Client: How does my starting minibinder sit on its target, lactoylglutathione lyase?

Target: MARVTGIGGVFIKARGDAKTLAAWYRDHLGLELEEFGGAVLNWQDDRAEDGGLTVWATADPDGTWFAPSTATFMINYRIDDMDGMITQLSAAGISILQGPQTHENGRFAWVLDPEGNKVELWEPKLWDEKNKG

Starting design: SNFFSDLKGLSEEERVKRLVDLLNKFLEKFGIDLDLDKEVSKIKEPTMLDVFKLVFKAVFNQPKKKRRKAFYELSGIYMMYRMYIAQ

Predicted complex (target, then binder):
């Protein structure tokens, strides 16, 4: 039986100007946009070269996990420095919707992008130098 | 429906029993030496979060390479728990 072996890309459809939406991710989440207009996230930079994984899952239709977003998706972005990320988002006038929250697997925060899509930010405990002692 | 969706409406005691079963399969898959049933029995009125804490502790005690692979899989399970149950 043929099967999916991994996620090769994520593509979000803008409600407004796609370049403006992409620029927000570049400017505030550090996605390095290439000349073709998208970002390439190198697995080596994610420290996933020997056994990282991406979670894919569905949520129930009546769940409120993505609120206040009305989108049918929420992307979890791994980040390298939660304190630094919160500082730069706040300095840019971007409200932190929730968090930072400390959990068993790291720290989490949520924001809305300019089109109201909920963005989940995750600093994994395993790779946080502050948690490694 | 999925594992976590099926837990909605169940008591915390029933949720813990089902989670212990799921995470015992996880522990076996990664060869992690933890008697989860025994450790949970030491806790008065254990919660799902208590079970996750025990298993994360065991994962963090593993050799670095195994720890990395186990951490990500357990994190996926944990984030499903948060999305469906703990919110």
């Amino acid at each position: 039986m043929a099967r999916v072996t991994g996620i090769g890309g994520v593509f979000i459809k803008a409600r407004g100007d796609a370049k403006t939406l992409a620029a927000w991710y570049r400017d505030h989440l550090g996605l390095e946009l290439e000349e073709f207009g998208g970002a390439v996230l190198n697995w080596q930079d994610d420290r996933a070269e020997d056994g990282g994984l991406t979670v894919w899952a569905t949520a129930d239709p009546d769940g409120t996990w993505f609120a206040p977003s009305t989108a049918t998706f929420m992307i979890n972005y791994r980040i390298d420095d939660m304190d630094g990320m919160i500082t730069q988002l706040s300095a840019a006038g971007i409200s932190i919707l929730q968090g930072p929250q400390t959990h068993e697997n790291g720290r989490f925060a949520w924001v809305l992008d300019p089109e109201g899509n909920k963005v989940e930010l995750w600093e994994p405990k395993l790779w946080d130098e502050k948690n490694k002692g | 429906s999925n594992f976590f969706s099926d837990l909605k409406g169940l008591s915390e005691e029933e949720r813990v029993k089902r989670l212990v079963d799921l995470l015992n399969k996880f522990l076996e898959k990664f060869g992690i030496d933890l008697d989860l049933d025994k450790e949970v029995s030491k806790i008065k009125e254990p919660t799902m979060l208590d079970v996750f804490k025990l298993v994360f502790k065991a994962v963090f005690n593993q050799p670095k390479k195994k720890r990395r692979k186990a951490f990500y899989e357990l994190s996926g399970i944990y984030m499903m728990y948060r999305m469906y149950i703990a919110q």

Consultant: Mainly through helix 5, which runs from the target's D50, past W122 and H103, to W65. Helix 4 rests against target E104, N105 and K125, and helix 1 reaches target D60. All the structures and binding effects here are computed predictions, with no laboratory measurement behind them.

Client: Call the best design at each point the parent sequence. Binder Y72 lies against target L53, R78 and W122, S75 hydrogen-bonds to target N105, and Y78 and R82 both bond to target H103. Do Y72W, S75L, Y78G and R82Y together do anything to binding at all?

Consultant: Yes, they greatly weaken predicted binding, and the mutant has no reliable placement. Lost hydrogen bonds and crowding could both contribute.

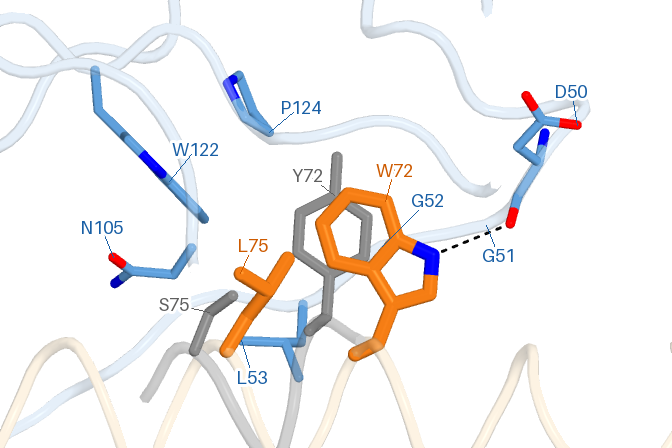
Y72W and S75L near target L53, N105 and W122, with old side chains gray, new ones orange and target residues blue. The close-ups each come from a single predicted structure, whose polar contacts are dashed; the text follows the consensus of the predictions, so the two can differ.

Client: Binder R68 forms a salt bridge with target D50 and touches G51 and L126. Does R68L cost us anything?

Consultant: No cost; predicted binding holds about level, and the parent sequence stays. Leucine only grazes target G51 and L126, suggesting the salt bridge brings little net benefit.

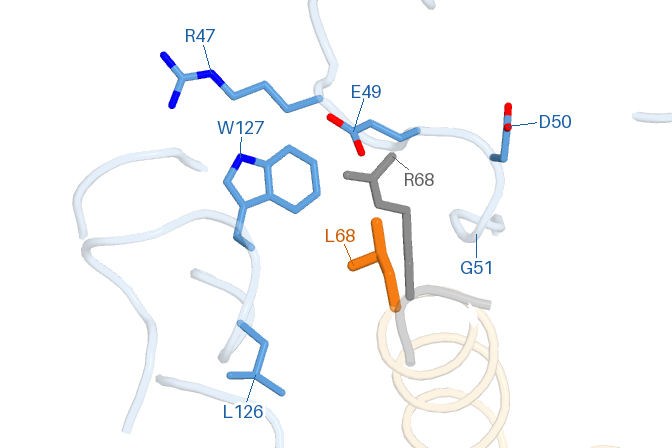
R68L beside target D50, G51 and L126.

Client: Binder K69 has no lasting contact, G76 brushes target V55, and Y72 and Y78 meet target W122 and H103, respectively. How does K69T, Y72Q, G76W and Y78N fare against the parent sequence?

Consultant: It fares worse in the prediction, with no dependable bound arrangement. Losing two aromatic rings may matter, as may forcing tryptophan into a glycine's space.

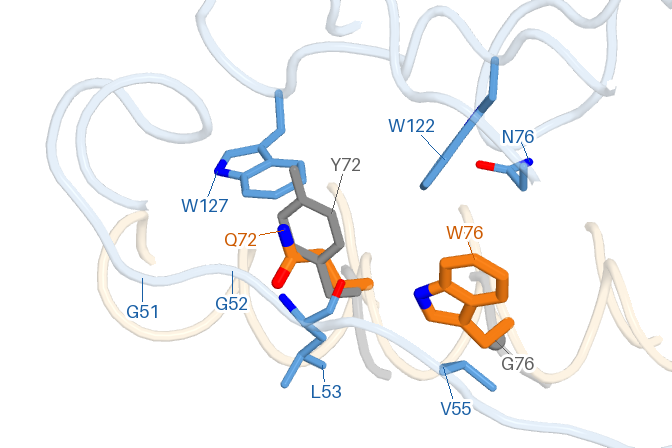
Y72Q and G76W near target L53, V55 and W122.

Client: Binder K53 touches target E104, and S75 sits against target N105 and W122. What do K53Y and S75Y do to binding?

Consultant: They are predicted to weaken it sharply, leaving the pose uncertain. Tyrosine may be too large for the serine's site, though neither substitution is tried alone.

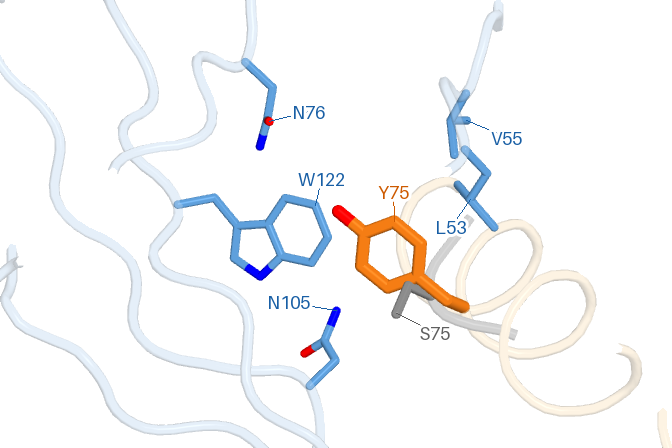
S75Y near target N105 and W122.

Client: Binder F56 contacts target E104 and N105, Y84 bonds to the target's T58 backbone, Q87 touches target W65, and K69 remains free. Do F56N, K69Y, Y84V and Q87Y affect binding at all?

Consultant: Yes, modelled binding is far weaker. No trustworthy pose emerges, perhaps because aromatic contacts vanish from two helices at once.

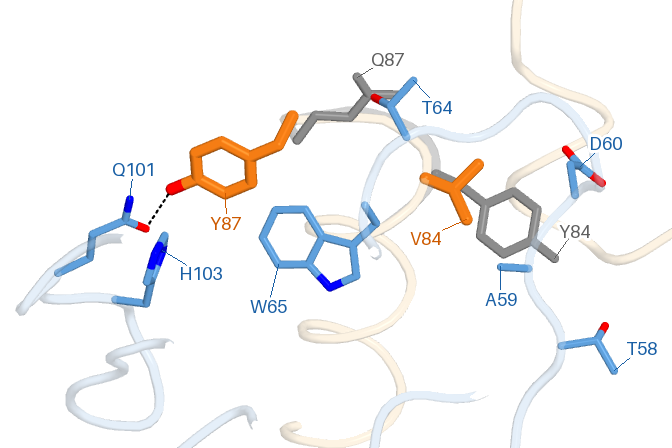
Y84V and Q87Y near target T58, D60 and W65.

Client: Back to binder R68 and its salt bridge with target D50. Does R68G cost us anything?

Consultant: No, it gains predicted binding and enters the parent sequence. Glycine itself hardly touches the target, but binder K69 gains a backbone-to-backbone hydrogen bond with target D50, and binder Y72 bonds to target W127. Since leucine is neutral here, having no side chain may be what lets the helix settle against this loop.

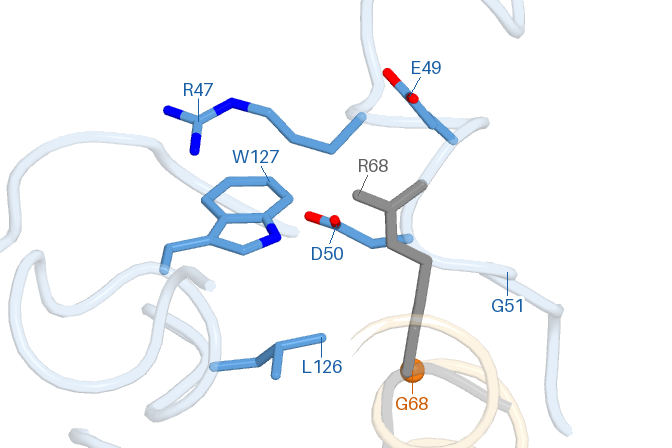
R68G beside target D50, G51 and W127.

Client: Binder K69 now meets target D50 and G51, while M83 rests on target A59 and W65. How does K69S with M83W compare?

Consultant: It is predicted to fare worse. Tryptophan still engages target W65, but the bond from position 69 disappears, as do helix 1's links to target D60. Either substitution could be responsible.

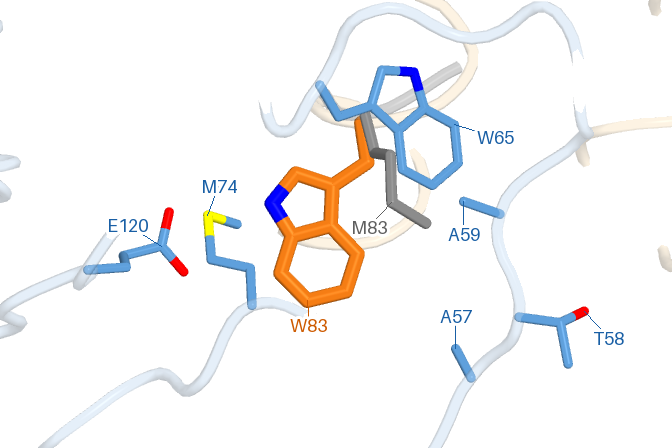
M83W near target A59, W65 and E120.

Client: Binder Y78 bonds to target H103 and lies along E104 and N105; binder M83 touches target A59 and W65. What do Y78S and M83F do?

Consultant: They weaken computed binding. Phenylalanine adds contact with target F66, but serine scarcely reaches target N105, and binder R82 also loses its bond to target H103. Those losses plausibly outweigh the gain.

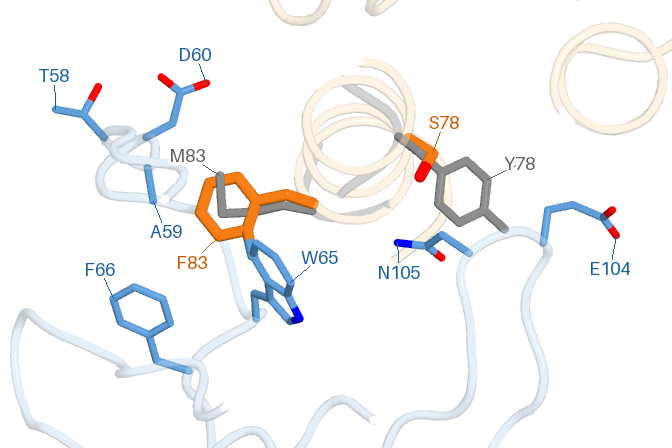
M83F and Y78S near target W65, F66 and N105.

Client: Binder G68 skims target D50, while Y72, Y78 and Y84 hydrogen-bond to target W127, H103 and T58, respectively. Do G68K, Y72K, Y78I and Y84L change binding at all?

Consultant: Yes, predicted binding falls steeply, and the binder cannot be placed with confidence. Removing three tyrosines probably sacrifices both packing and hydrogen bonds.

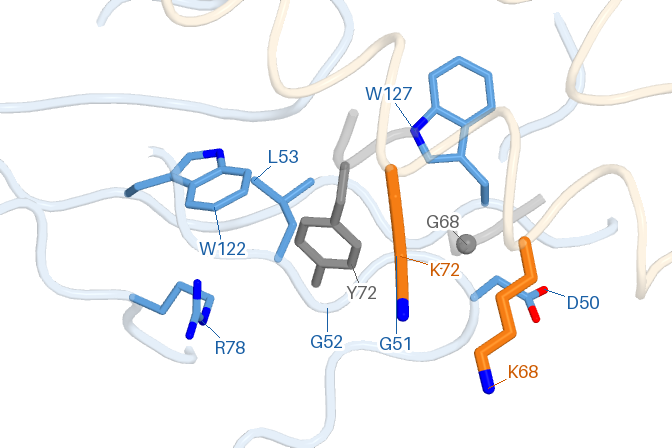
Y72K and G68K near target D50, R78 and W122.

Client: Binder M83 contacts target A59 and W65, and Y84 bonds to the target backbone at T58 and D60. Do M83F and Y84R cost us anything?

Consultant: Yes, some predicted binding is lost. Phenylalanine again reaches target F66, and arginine pairs with target D60, but the tyrosine's backbone bonds go, along with binder S5's bond to D60. A salt bridge may be a poor replacement, although M83F could share the blame.

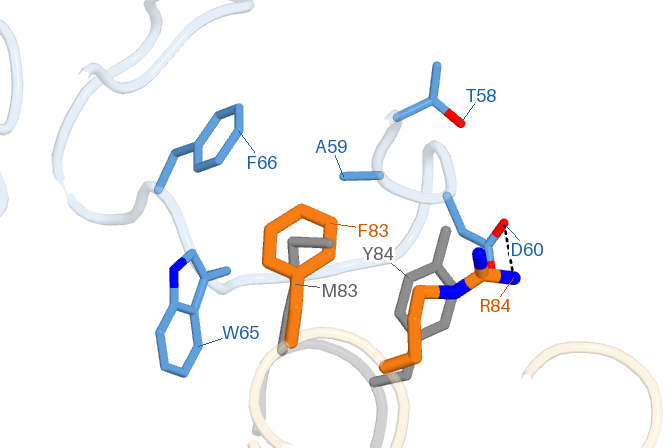
M83F and Y84R near target D60, W65 and F66.

Client: Binder F71 nestles among target N105, W122, P124, K125 and L126. How does F71N fare?

Consultant: Worse, by prediction. Asparagine gives up that patch and touches target W127 instead, while binder F60 and R67 lose target L126. This lone substitution suggests the patch needs a large nonpolar side chain to cover it.

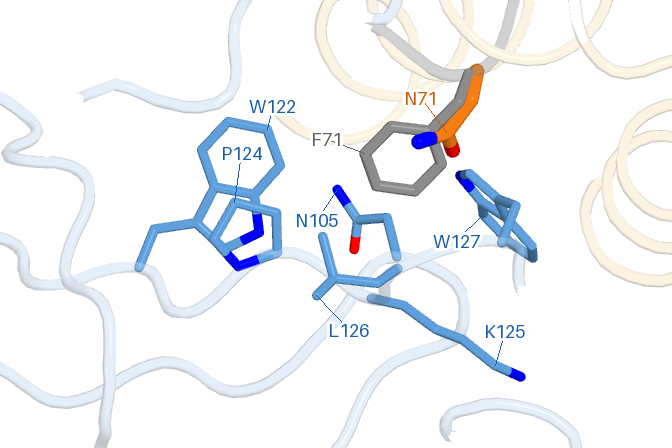
F71N near target W122, P124, L126 and W127.

Client: Binder E13 has no steady partner, and M83 still lies on target A59 and W65. What do E13K and M83R do to binding?

Consultant: They greatly strengthen predicted binding, and both join the parent sequence. R83 keeps contact with target W65 and adds a salt bridge to E120, though binder links from helix 1 to target D60 and from K69 to target D50 drop away. Arginine's long stem and charged tip seem well suited here. With K13 making no steady contact, M83R is the likelier cause, but it isn't isolated.

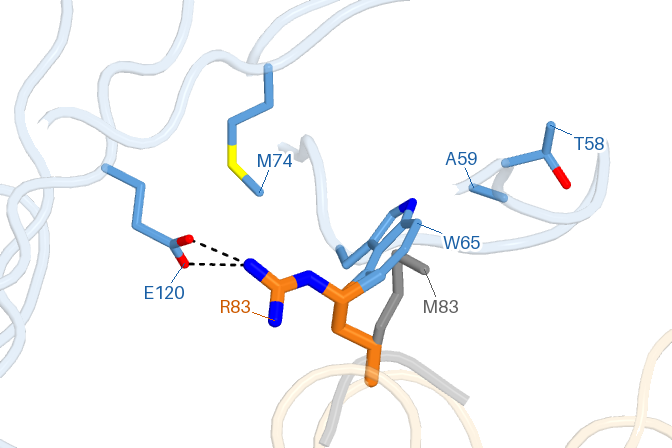
M83R near target W65 and E120.

Client: Binder loop residues Q62 and K65 have no persistent target contacts. Do Q62M and K65N do anything at all?

Consultant: Yes, they weaken modelled binding. Neither new residue engages the target, and helix 1 even regains target D60, so the contacts don't explain it.

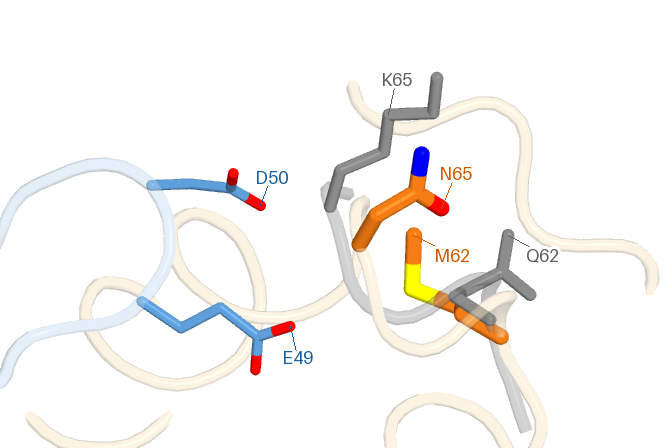
K65N and Q62M with target E49 and D50.

Client: Binder N61, in helix 4, also lacks a steady contact. Does N61E cost us anything?

Consultant: Yes, binding is predicted to drop. Glutamate finds no partner, while binder K8 regains its salt bridge to target D60. The contacts offer no clear reason for the loss.

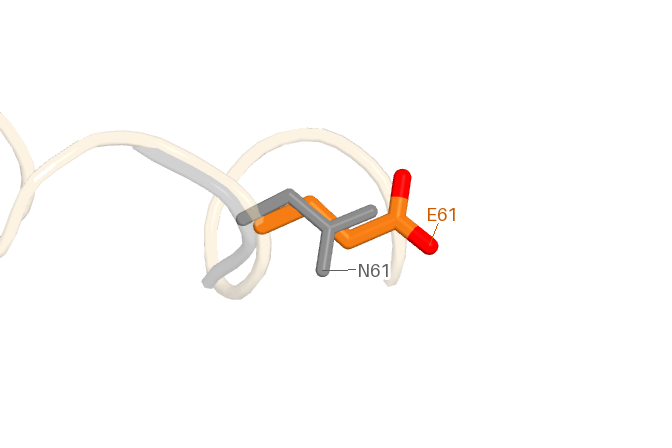
N61E, with no target residue near enough to draw.

Client: Binder K53 touches target E104, Y72 rests on target L53 and W122, R83 pairs with target E120, and Y84 bonds to target T58 and D60. How does K53R, Y72Q, R83I and Y84H compare?

Consultant: It fares far worse in the prediction, without a credible pose. Isoleucine cannot keep the salt bridge, and replacing both tyrosines probably adds to the damage.

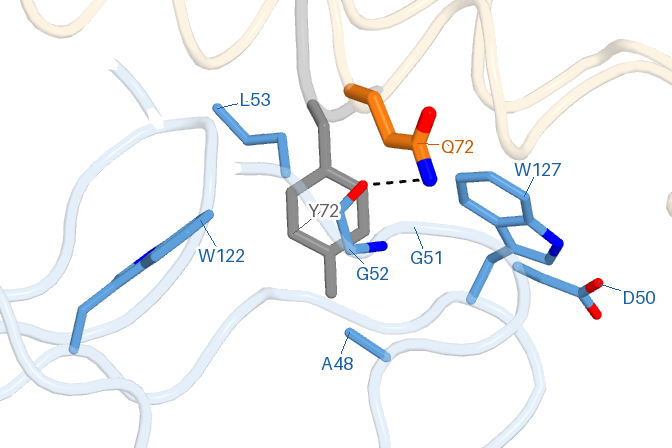
Y72Q near target D50, L53 and W122.

Client: Binder Y72 contacts target D50, L53, W122 and L126, while R82 meets target H103 and F108. What do Y72R and R82H do?

Consultant: They weaken expected binding severely, and the new contacts are uncertain. Arginine may sit poorly among the nonpolar groups near target R78, and histidine may lack the reach needed at position 82.

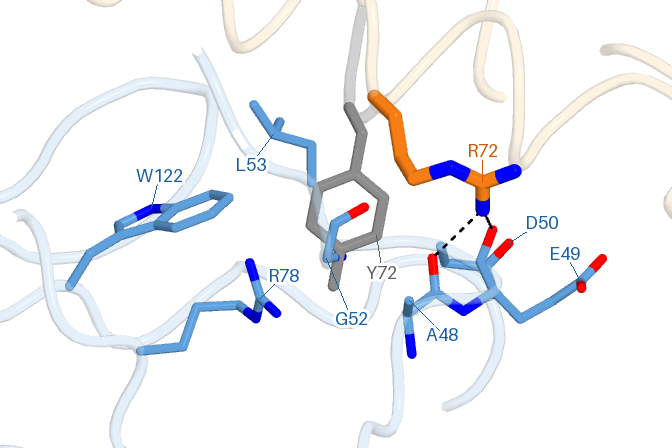
Y72R near target L53, R78 and W122.

Client: Binder F60, F71 and Y72 all touch target L126, and Y78 lies along target H103 to N105. Do F60V, F71E, Y72S and Y78A make any difference?

Consultant: Yes, computed binding is much weaker, with no settled placement. Stripping four rings likely removes too much buried surface.

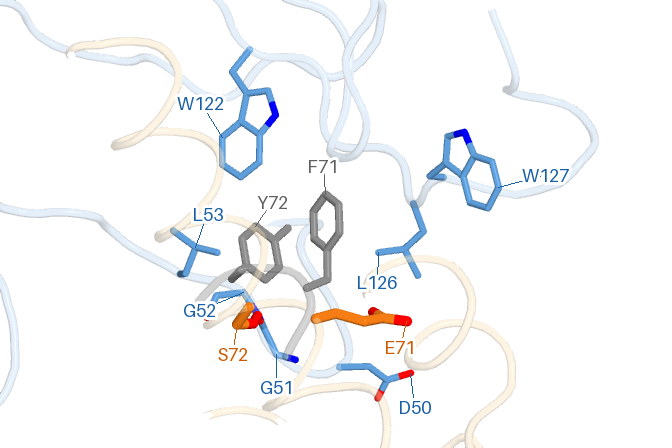
Y72S and F71E near target L53, W122 and L126.

Client: Binder F60 touches target K125, L126 and N131, whereas binder E45, K65 and E73 have no stable contacts. Do E45G, F60I, K65N and E73F cost us anything?

Consultant: No, the mutant gains predicted binding and becomes the parent sequence. I60 keeps target K125 and N131, N65 makes a backbone hydrogen bond with target E49, and F73 meets target L53, while G45 stays unengaged. The added nonpolar contact may help, but no single substitution earns the credit, and K65N also appears in a weaker mutant.

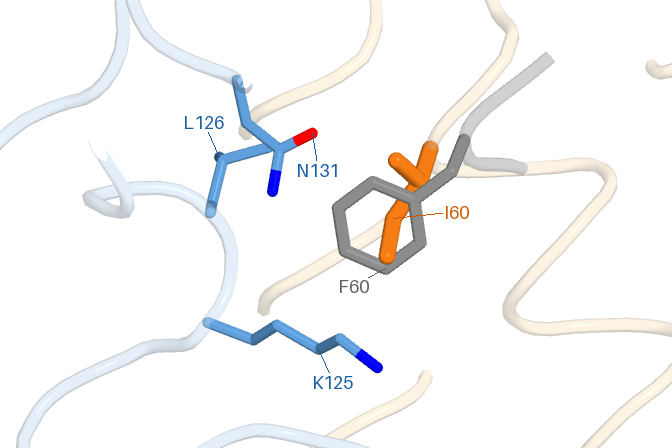
F60I beside target K125, L126 and N131.

Client: Which design comes out best overall?

Consultant: That one, carrying E13K, E45G, F60I, K65N, R68G, E73F and M83R. It is predicted to bind far better than the start, with a confidently modelled interface.

Final design: SNFFSDLKGLSEKERVKRLVDLLNKFLEKFGIDLDLDKEVSKIKGPTMLDVFKLVFKAVINQPKNKRGKAFYFLSGIYMMYRRYIAQ

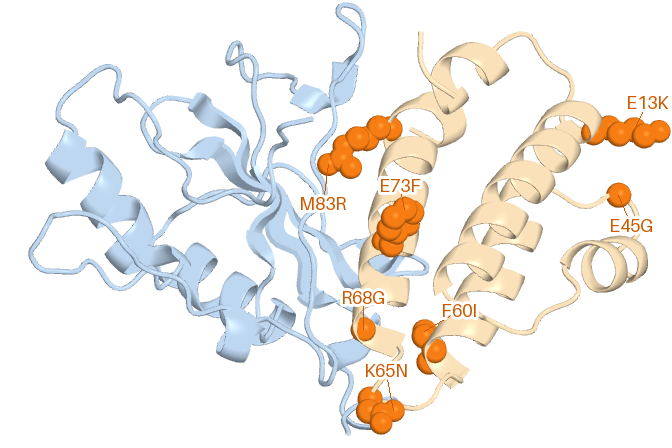
The final complex, with the target pale blue, the binder pale orange and side chains that differ from the start as orange spheres.

Client: So what does this target want from a binder?

Consultant: The predictions favor an aromatic face on helix 5: F71 over target W122, P124 and L126, Y72 against target L53 and W122, Y78 along target H103 to N105, and Y84 by target D60 and W65. Of these, only F71 is probed alone. They also favor keeping a small polar residue at binder position 75 for target N105, and arginine at 82 for target H103, though that evidence comes from combined substitutions too.

The predicted gains come with glycine at binder position 68, beside the target's D50 loop, and, alongside other substitutions, arginine at 83 reaching target E120 and phenylalanine at 73 covering target L53. Binder F56 and I60 add nonpolar support from helix 4.

The predictions argue against small or charged replacements for the helix 5 aromatics and, more tentatively, against bulk at 75 or 76 and aromatic rings at 83. Even positions without a steady contact, such as binder N61, can cost predicted binding when changed.